Side-chain replacements in a nanobody against a Bacillus cytoplasmic protein

The target is a cytoplasmic protein from Bacillus, or possibly one domain of it. The site spans several strands, nearby loops and a helical edge.

Target sequence: MKYDYKITKYEDVDSLKIELPKEIEIVATFLEDDIQGIPIKWWLQQIDEVLNNIKEYNEFQGNLCAVQVKKEENLLVDLYSNHDPNICKIETTELRDLIEIWGQVQKNV

Starting nanobody: AVQLQASGGGFVQPGGSLRLSCAASGFIRRILRSGWFRQAPGKEREFVSSIGRVFGTTNYADSVKGRFTISRDNSKNTVYLQMNSLRAEDTATYYCAKEVLIRPGLSETYWGQGTQVTVSS

Here is the predicted structure of the unmutated complex.
């Protein structure tokens, strides 16, 4: 993993928090808030269609973030501008790894 | 109810140009992409071009690449199709469409009324 991360729990509730470097803080919002309620497999598939050369390009949205997928690099946009800046870049494989890690951590809790 | 209003069609000679517009008559949340389809008499409706709302990614049918340019003005919820170097085979009714996100993994497509483009000598 290129990016340091830390899995903790929110005080007063039994839910997980992921702490990420400031340059990719939007990814934490995406993992914590957008991934809920839909199987991790669906989110991974959106990325894997590009990594496996099924599509040259993909994009998808959760409730808070939009994600652009290219072979090497993803863009994430905070649709409600809760971050400044409201866009970040992350390597496509690094985002995939974080999604997979997040999915595994939530299964073990 | 939200309606898509397509305009800008007309008659033009081969080699000429037209610009189509598609505006929404109301508020549409969560637009994923907007685009244009066309249908000539006796043929199936075919994809022409699309543009993503957030990232601005464009796609074109091979038959129009290099001649048509799609663009958008998100502040007006309007999509444009600049059609250059028009040919007789571009004659069709042009329909605008918007794909709207209902929830992650589920979307619906809204269609406008068509605007006629006729390319003839």
């Amino acid at each position: 993993m290129k990016y340091d991360y830390k899995i903790t729990k929110y005080e007063d509730v039994d839910s997980l928090k992921i702490e990420l470097p400031k340059e990719i803080e939007i990814v934490a919002t995406f993992l914590e808030d957008d991934i809920q309620g839909i199987p991790i497999k669906w989110w991974l598939q959106q990325i894997d269609e590009v990594l496996n050369n099924i599509k040259e390009y993909n994009e998808f949205q959760g409730n808070l973030c939009a994600v652009q997928v290219k072979k090497e690099e993803n863009l994430l946009v905070d649709l409600y501008s809760n971050h400044d800046p409201n866009i970040c870049k992350i390597e496509t494989t690094e985002l995939r790894d974080l999604i997979e890690i997040w999915g595994q951590v939530q299964k073990n809790v | 109810a939200v309606q898509l209003q397509a305009s800008g069609g007309g008659f033009v000679q081969p080699g000429g140009s037209l610009r189509l517009s598609c505006a929404a008559s109301g508020f549409i949340r969560r637009i994923l992409r907007s685009g244009w389809f066309r249908q000539a008499p006796g043929k199936e409706r075919e994809f022409v071009s699309s543009i993503g709302r957030v990232f601005g990614t464009t796609n074109y049918a091979d038959s129009v690449k290099g001649r048509f340019t799609i663009s958008r003005d998100n502040s007006k919820n309007t999509v444009y199709l600049q059609m250059n170097s028009l040919r007789a085979e571009d004659t069709a009714t042009y329909y605008c469409a918007k794909e709207v996100l209902i929830r992650p993994g589920l979307s619906e497509t809204y269609w406008g009324q068509g605007t006629q483009v006729t390319v003839s000598s």

Numbering runs sequentially along each chain, without an antibody scheme. Residues belong to the binder unless marked as the target's. All structures and effects on binding are computed, not measured. Each trial modifies the best design so far, the incumbent, and is compared with it.

1. In CDR1, Arg33 forms a salt bridge with target Glu59, while Leu101 in CDR3 grazes target Gln61 and Gly62. How do Arg33Tyr and Leu101Phe together affect recognition? Predicted recognition improves, and both are kept. Tyr33 hydrogen-bonds to target Glu59, and Phe101 rests against target Gln61. The rings may offer more packing surface, though this trial cannot apportion the gain.

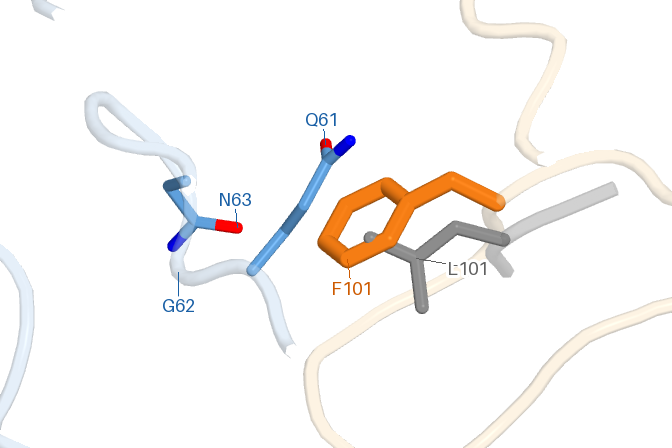
Leu101Phe, with the old side chain gray, the new one orange, and target Gln61, Gly62 and Asn63 blue. The close-ups each come from a single predicted structure, whose polar contacts are dashed; some don't hold up in repeat predictions, and the text doesn't count them.

2. Leu32 in CDR1 lies against target Gln61. True or false: relative to the incumbent, Leu32Arg would favor binding? False; it is predicted to disfavor binding strongly, and the incumbent stays. No reliable placement emerges, perhaps because a long, charged side chain fits poorly in the loop as it stands.

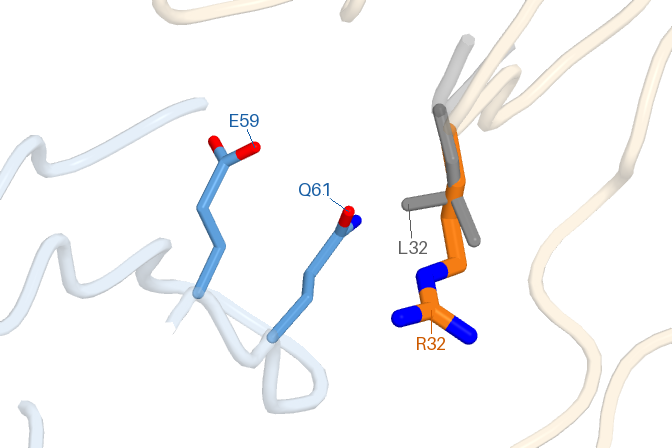
Leu32Arg beside target Glu59 and Gln61.

3. Arg30 in CDR1 hydrogen-bonds to target Gln61 and the backbone of target Gly62 and Asn63. Phe55 in CDR2 covers target Glu59, Ala66, Val67, Gln68, Leu75 and Val77. Do Arg30Met and Phe55Leu compromise recognition? Yes, severely in the prediction, and both are discarded. The binder's position becomes uncertain. Lost hydrogen bonding, thinner coverage of a largely nonpolar patch, or both could be responsible.

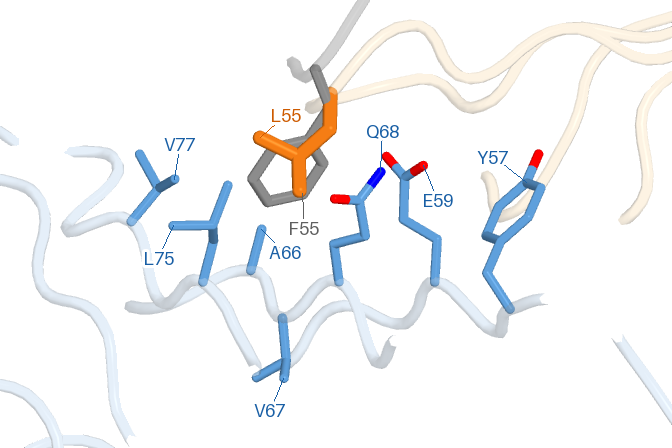
Phe55Leu among target Glu59, Ala66, Val67, Gln68, Leu75 and Val77.

4. Phe101 in CDR3 leans on target Gln61. Does Phe101Ala make this a weaker binder? Yes, it is expected to be much weaker, so Phe101 stays. The variant has no dependable docking geometry. A methyl group probably cannot fill the space the ring occupied.

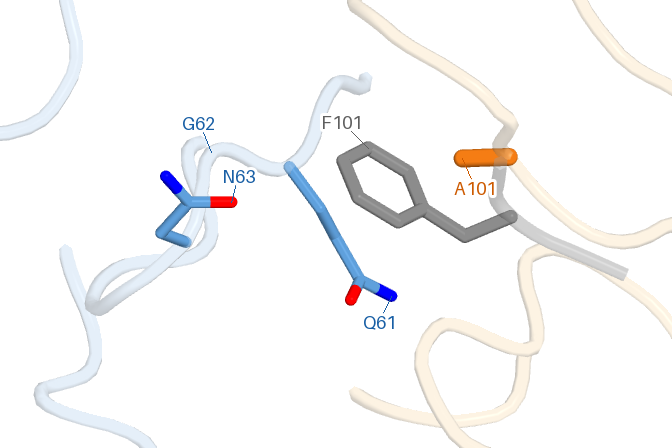
Phe101Ala near target Gln61, Gly62 and Asn63.

5. Val54 in CDR2 nestles against target Ala66, Val77 and Leu79. Is Val54Glu bad news for binding? Yes, predicted binding suffers badly, and valine remains. New contacts cannot be assigned, but pressing a carboxylate against nonpolar side chains would likely strip away its water without compensation.

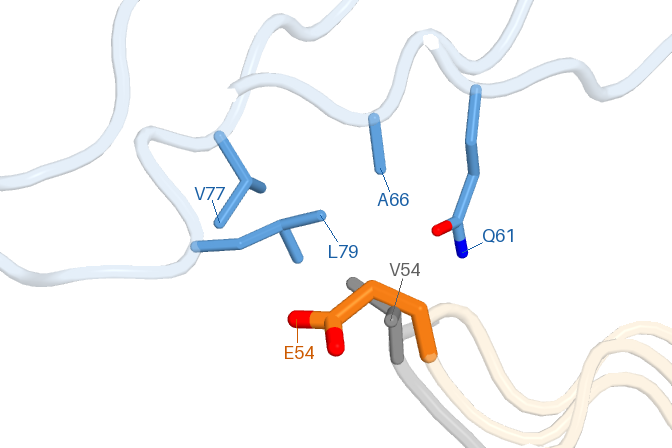
Val54Glu with target Gln61, Ala66, Val77 and Leu79.

6. In CDR1, Ile31 makes no lasting target contact, and Leu32 lies against target Gln61. With Ile31Leu and Leu32Arg swapped in, does the binder hold on any differently? Yes, it is predicted to hold better, and both join the incumbent. The binder shifts, with Arg30 and Tyr33 rearranging their hydrogen bonds. Arg32 hydrogen-bonds to the target's Gln46, Asn58 and Glu59 backbone and lies against target Phe60, despite the nearby positive charge of target Lys55. Since Leu32Arg alone fared poorly, Leu31 apparently lets arginine fit. The contacts do not explain how, as Leu31 has no steady partner on the target.

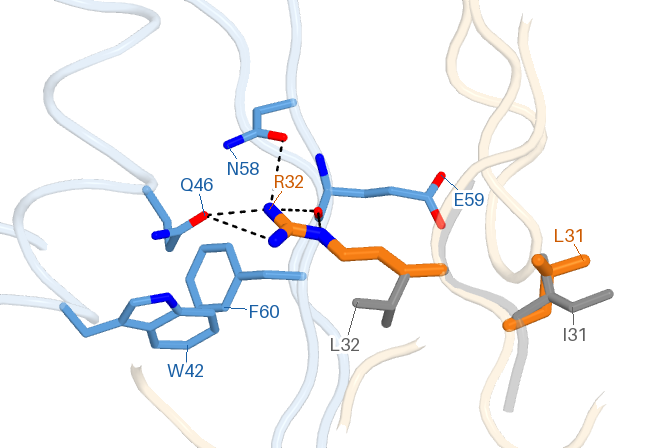
Ile31Leu and Leu32Arg, with the old binder superimposed, near target Gln46, Asn58, Glu59 and Phe60.

7. Arg53 in CDR2 hydrogen-bonds through its backbone to target Glu59, and Pro104 in CDR3 sits against target Trp42 and Trp43. What do Arg53Tyr and Pro104Phe do to recognition? Computed recognition suffers greatly, and neither is kept. No clear binding arrangement appears. Phenylalanine may crowd the tryptophans, though Tyr53 could also be responsible.

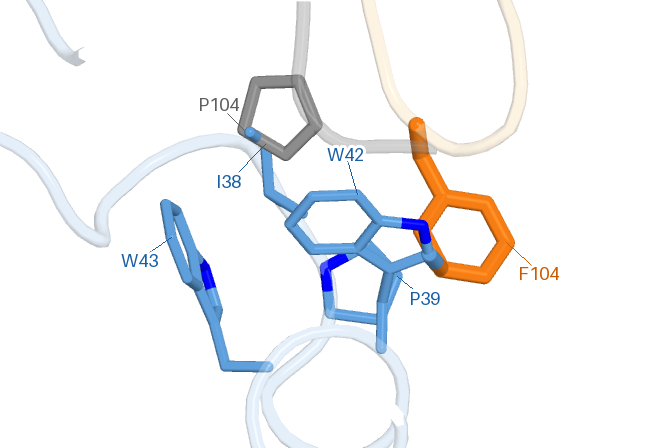
Pro104Phe beside target Ile38, Pro39, Trp42 and Trp43.

8. Tyr33 in CDR1 rests on target Glu59, hydrogen-bonding to that residue's backbone and to target Asn58. True or false: Tyr33Arg would favor binding? False; modelled binding falls sharply, so Tyr33 stays. Arg33 regains its salt bridge with target Glu59, but the binder moves and Arg32 loses its bonds to target Gln46 and Asn58. Tyrosine seems to support a network worth more than one charge pair.

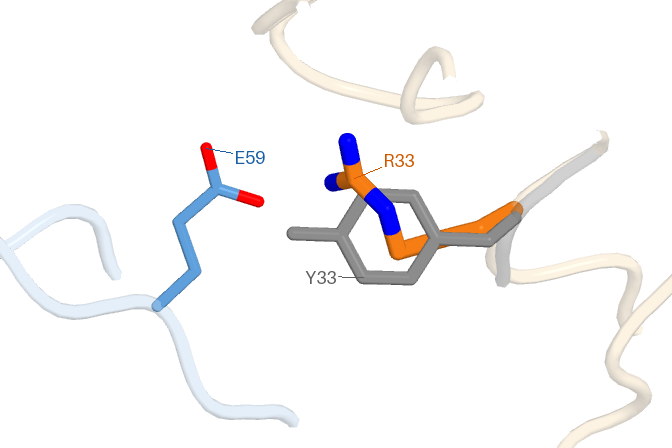
Tyr33Arg beside target Glu59, with the old binder superimposed.

9. Asn59 in CDR2 hydrogen-bonds to the backbone of target Glu56 and Tyr57, while Pro104 meets target Trp42 and Trp43. Do Asn59Ser and Pro104Ser compromise recognition? Yes, predicted recognition is far poorer, and the incumbent stands. The variant cannot be placed reliably. Serine may be too short at position 59, too flexible and polar at 104, or both.

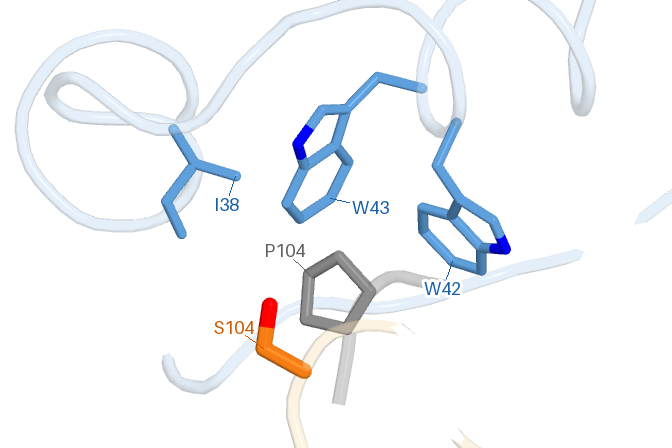
Pro104Ser, overlaid on the incumbent, near target Ile38, Trp42 and Trp43.

10. Thr58 in CDR2 only brushes target Tyr57. Does Thr58Tyr make the binder weaker? It is predicted to be stronger, in fact, and Tyr58 is carried forward. The new ring packs against target Tyr57, probably supplying a broad contact that threonine was too small to make.

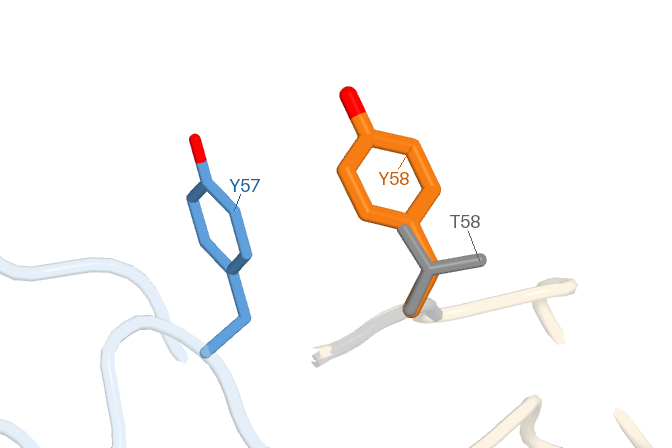
Thr58Tyr next to target Tyr57.

11. Thr57 in CDR2 fits against target Tyr57, Asn58 and Glu59 and hydrogen-bonds to target Glu59 and Gln68. Pro104 contacts target Trp42 and Trp43. Are Thr57His and Pro104Trp bad news? Yes, computed binding drops steeply, and both are set aside. No trustworthy complex results. Either larger side chain might overfill a close-fitting spot.

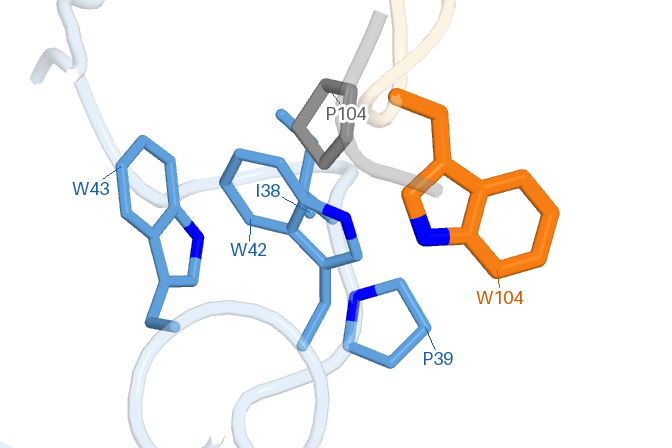
Pro104Trp with target Ile38, Pro39, Trp42 and Trp43.

12. Arg32 hydrogen-bonds to the target's Gln46, Asn58 and Glu59 backbone. Val54 touches target Ala66 and bonds through its own backbone to target Glu59. Do Arg32Lys and Val54Thr alter the binder's hold? Yes, it is expected to hold far less well, so neither stays. Its orientation is unresolved. Lysine keeps the charge without arginine's branched hydrogen-bonding group, and threonine keeps valine's shape while adding polarity; either difference could matter.

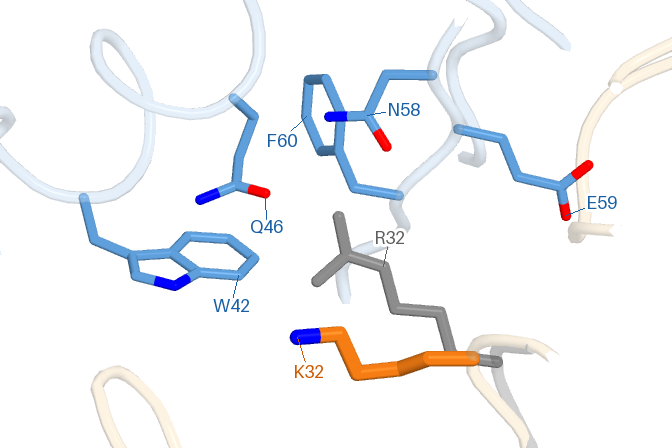
Arg32Lys, overlaid on the incumbent, near target Gln46, Asn58, Glu59 and Phe60.

13. Arg32 and Tyr33 both hydrogen-bond to the target's Asn58 and Glu59 backbone. How does recognition respond to Arg32Lys with Tyr33Arg? It suffers heavily in the prediction, leaving the incumbent unchanged. Lys32 merely skims target Gln61, as Arg33 does target Glu59. The binder shifts, and the backbone of residues 53 to 55 loses its bonds to target Glu59, suggesting that CDR1 helps position CDR2.

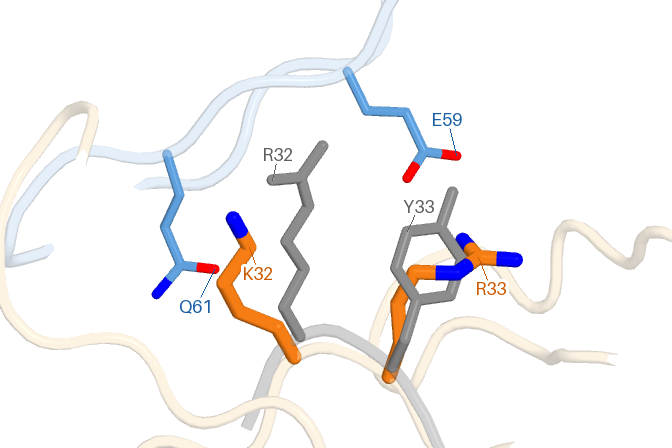
Arg32Lys and Tyr33Arg, with the old binder superimposed, beside target Glu59 and Gln61.

14. Val54 in CDR2 sets its side chain against target Ala66. True or false: Val54Asn would favor binding? False; it is predicted to disfavor binding greatly, and valine is retained. The new contacts are uncertain, but together with Val54Glu, this suggests that polar groups suit the position poorly.

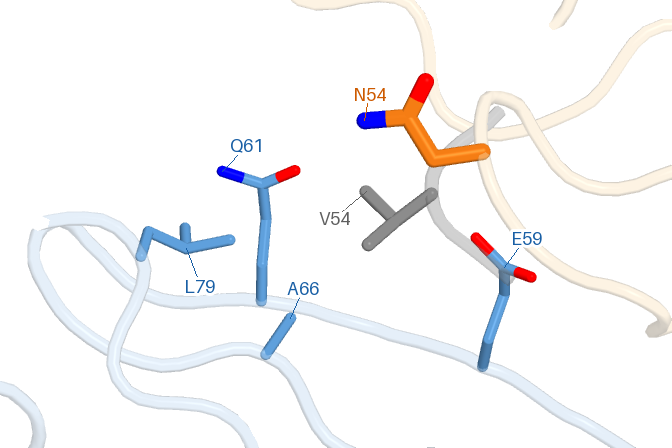
Val54Asn, overlaid on the incumbent, among target Glu59, Gln61, Ala66 and Leu79.

15. Phe55 spans the strand surface around target Val67, Leu75 and Val77, while Gly105 in CDR3 lightly touches target Trp42. Do Phe55Thr and Gly105Val compromise recognition? Yes, modelled recognition is much worse, and both are dropped. No convincing fit is found. Threonine may leave the patch uncovered, or valine may strain a loop that needs glycine's flexibility.

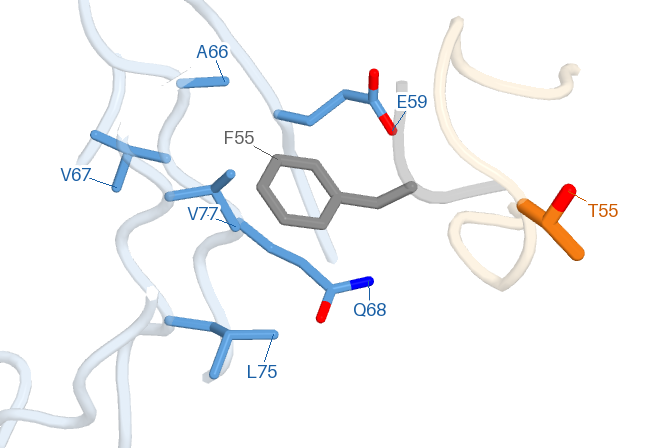
Phe55Thr, overlaid on the incumbent, with target Glu59, Ala66, Val67, Gln68, Leu75 and Val77.

16. Tyr33 engages target Asn58 and Glu59, and Pro104 abuts target Trp42 and Trp43. Do Tyr33Asn and Pro104Thr make a weaker binder? Yes, far weaker by prediction, and neither is adopted. The bound geometry is unclear. Losing tyrosine's reach or proline's rigid ring could account for the result.

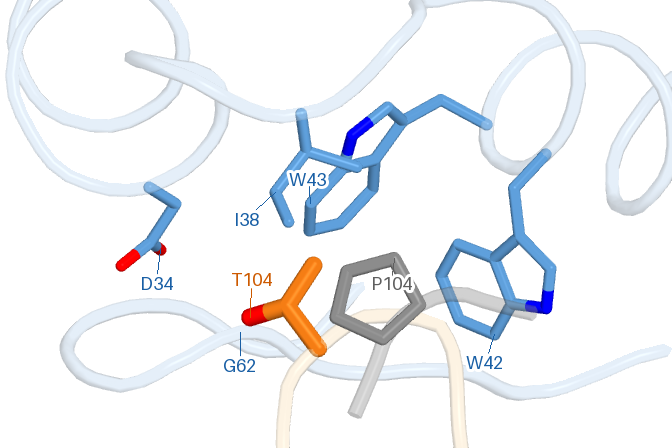
Pro104Thr near target Asp34, Ile38, Trp42, Trp43 and Gly62.

The best design comes from trial 10 and carries Ile31Leu, Leu32Arg, Arg33Tyr, Thr58Tyr and Leu101Phe. It is predicted to bind far better than the starting nanobody, with moderate confidence in its modelled interface.

Final sequence: AVQLQASGGGFVQPGGSLRLSCAASGFIRRLRYSGWFRQAPGKEREFVSSIGRVFGTYNYADSVKGRFTISRDNSKNTVYLQMNSLRAEDTATYYCAKEVFIRPGLSETYWGQGTQVTVSS

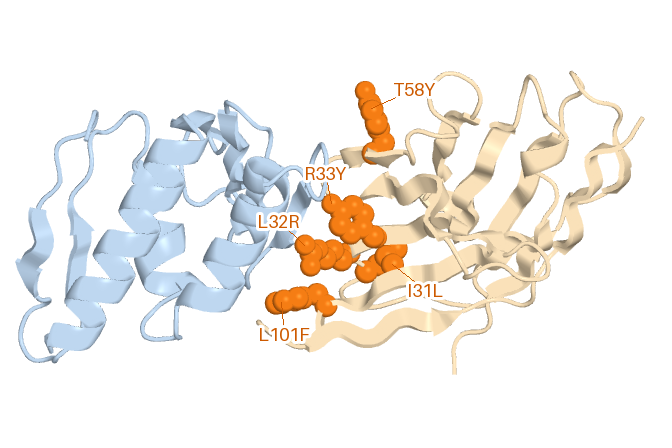
The final complex, with the target pale blue, the binder pale orange and side chains that differ from the start as orange spheres.

Against this target, the predictions favor a hydrogen-bond network around target Asn58 and Glu59, supplied by Arg32, Tyr33, Thr57 and the backbone of residues 53 to 55. Arg32 is favored only with Leu31 beside it. At the margins, Arg30 bonds to target Asn63, Asn59 reaches the backbone of a target loop, and framework Lys65 forms a salt bridge with target Glu56.

Around that network, they favor aromatic and nonpolar packing: Val54 on target Ala66, Phe55 across the strands, Tyr58 on target Tyr57, Phe101 now on target Trp42, and Pro104 on target Trp42 and Trp43. They disfavor polar or charged side chains at 54, alanine at 101, and arginine at 33 despite its salt bridge. Keeping Arg32, Phe55 and Pro104 also looks prudent, although each was replaced only alongside another residue, so their separate contributions remain uncertain.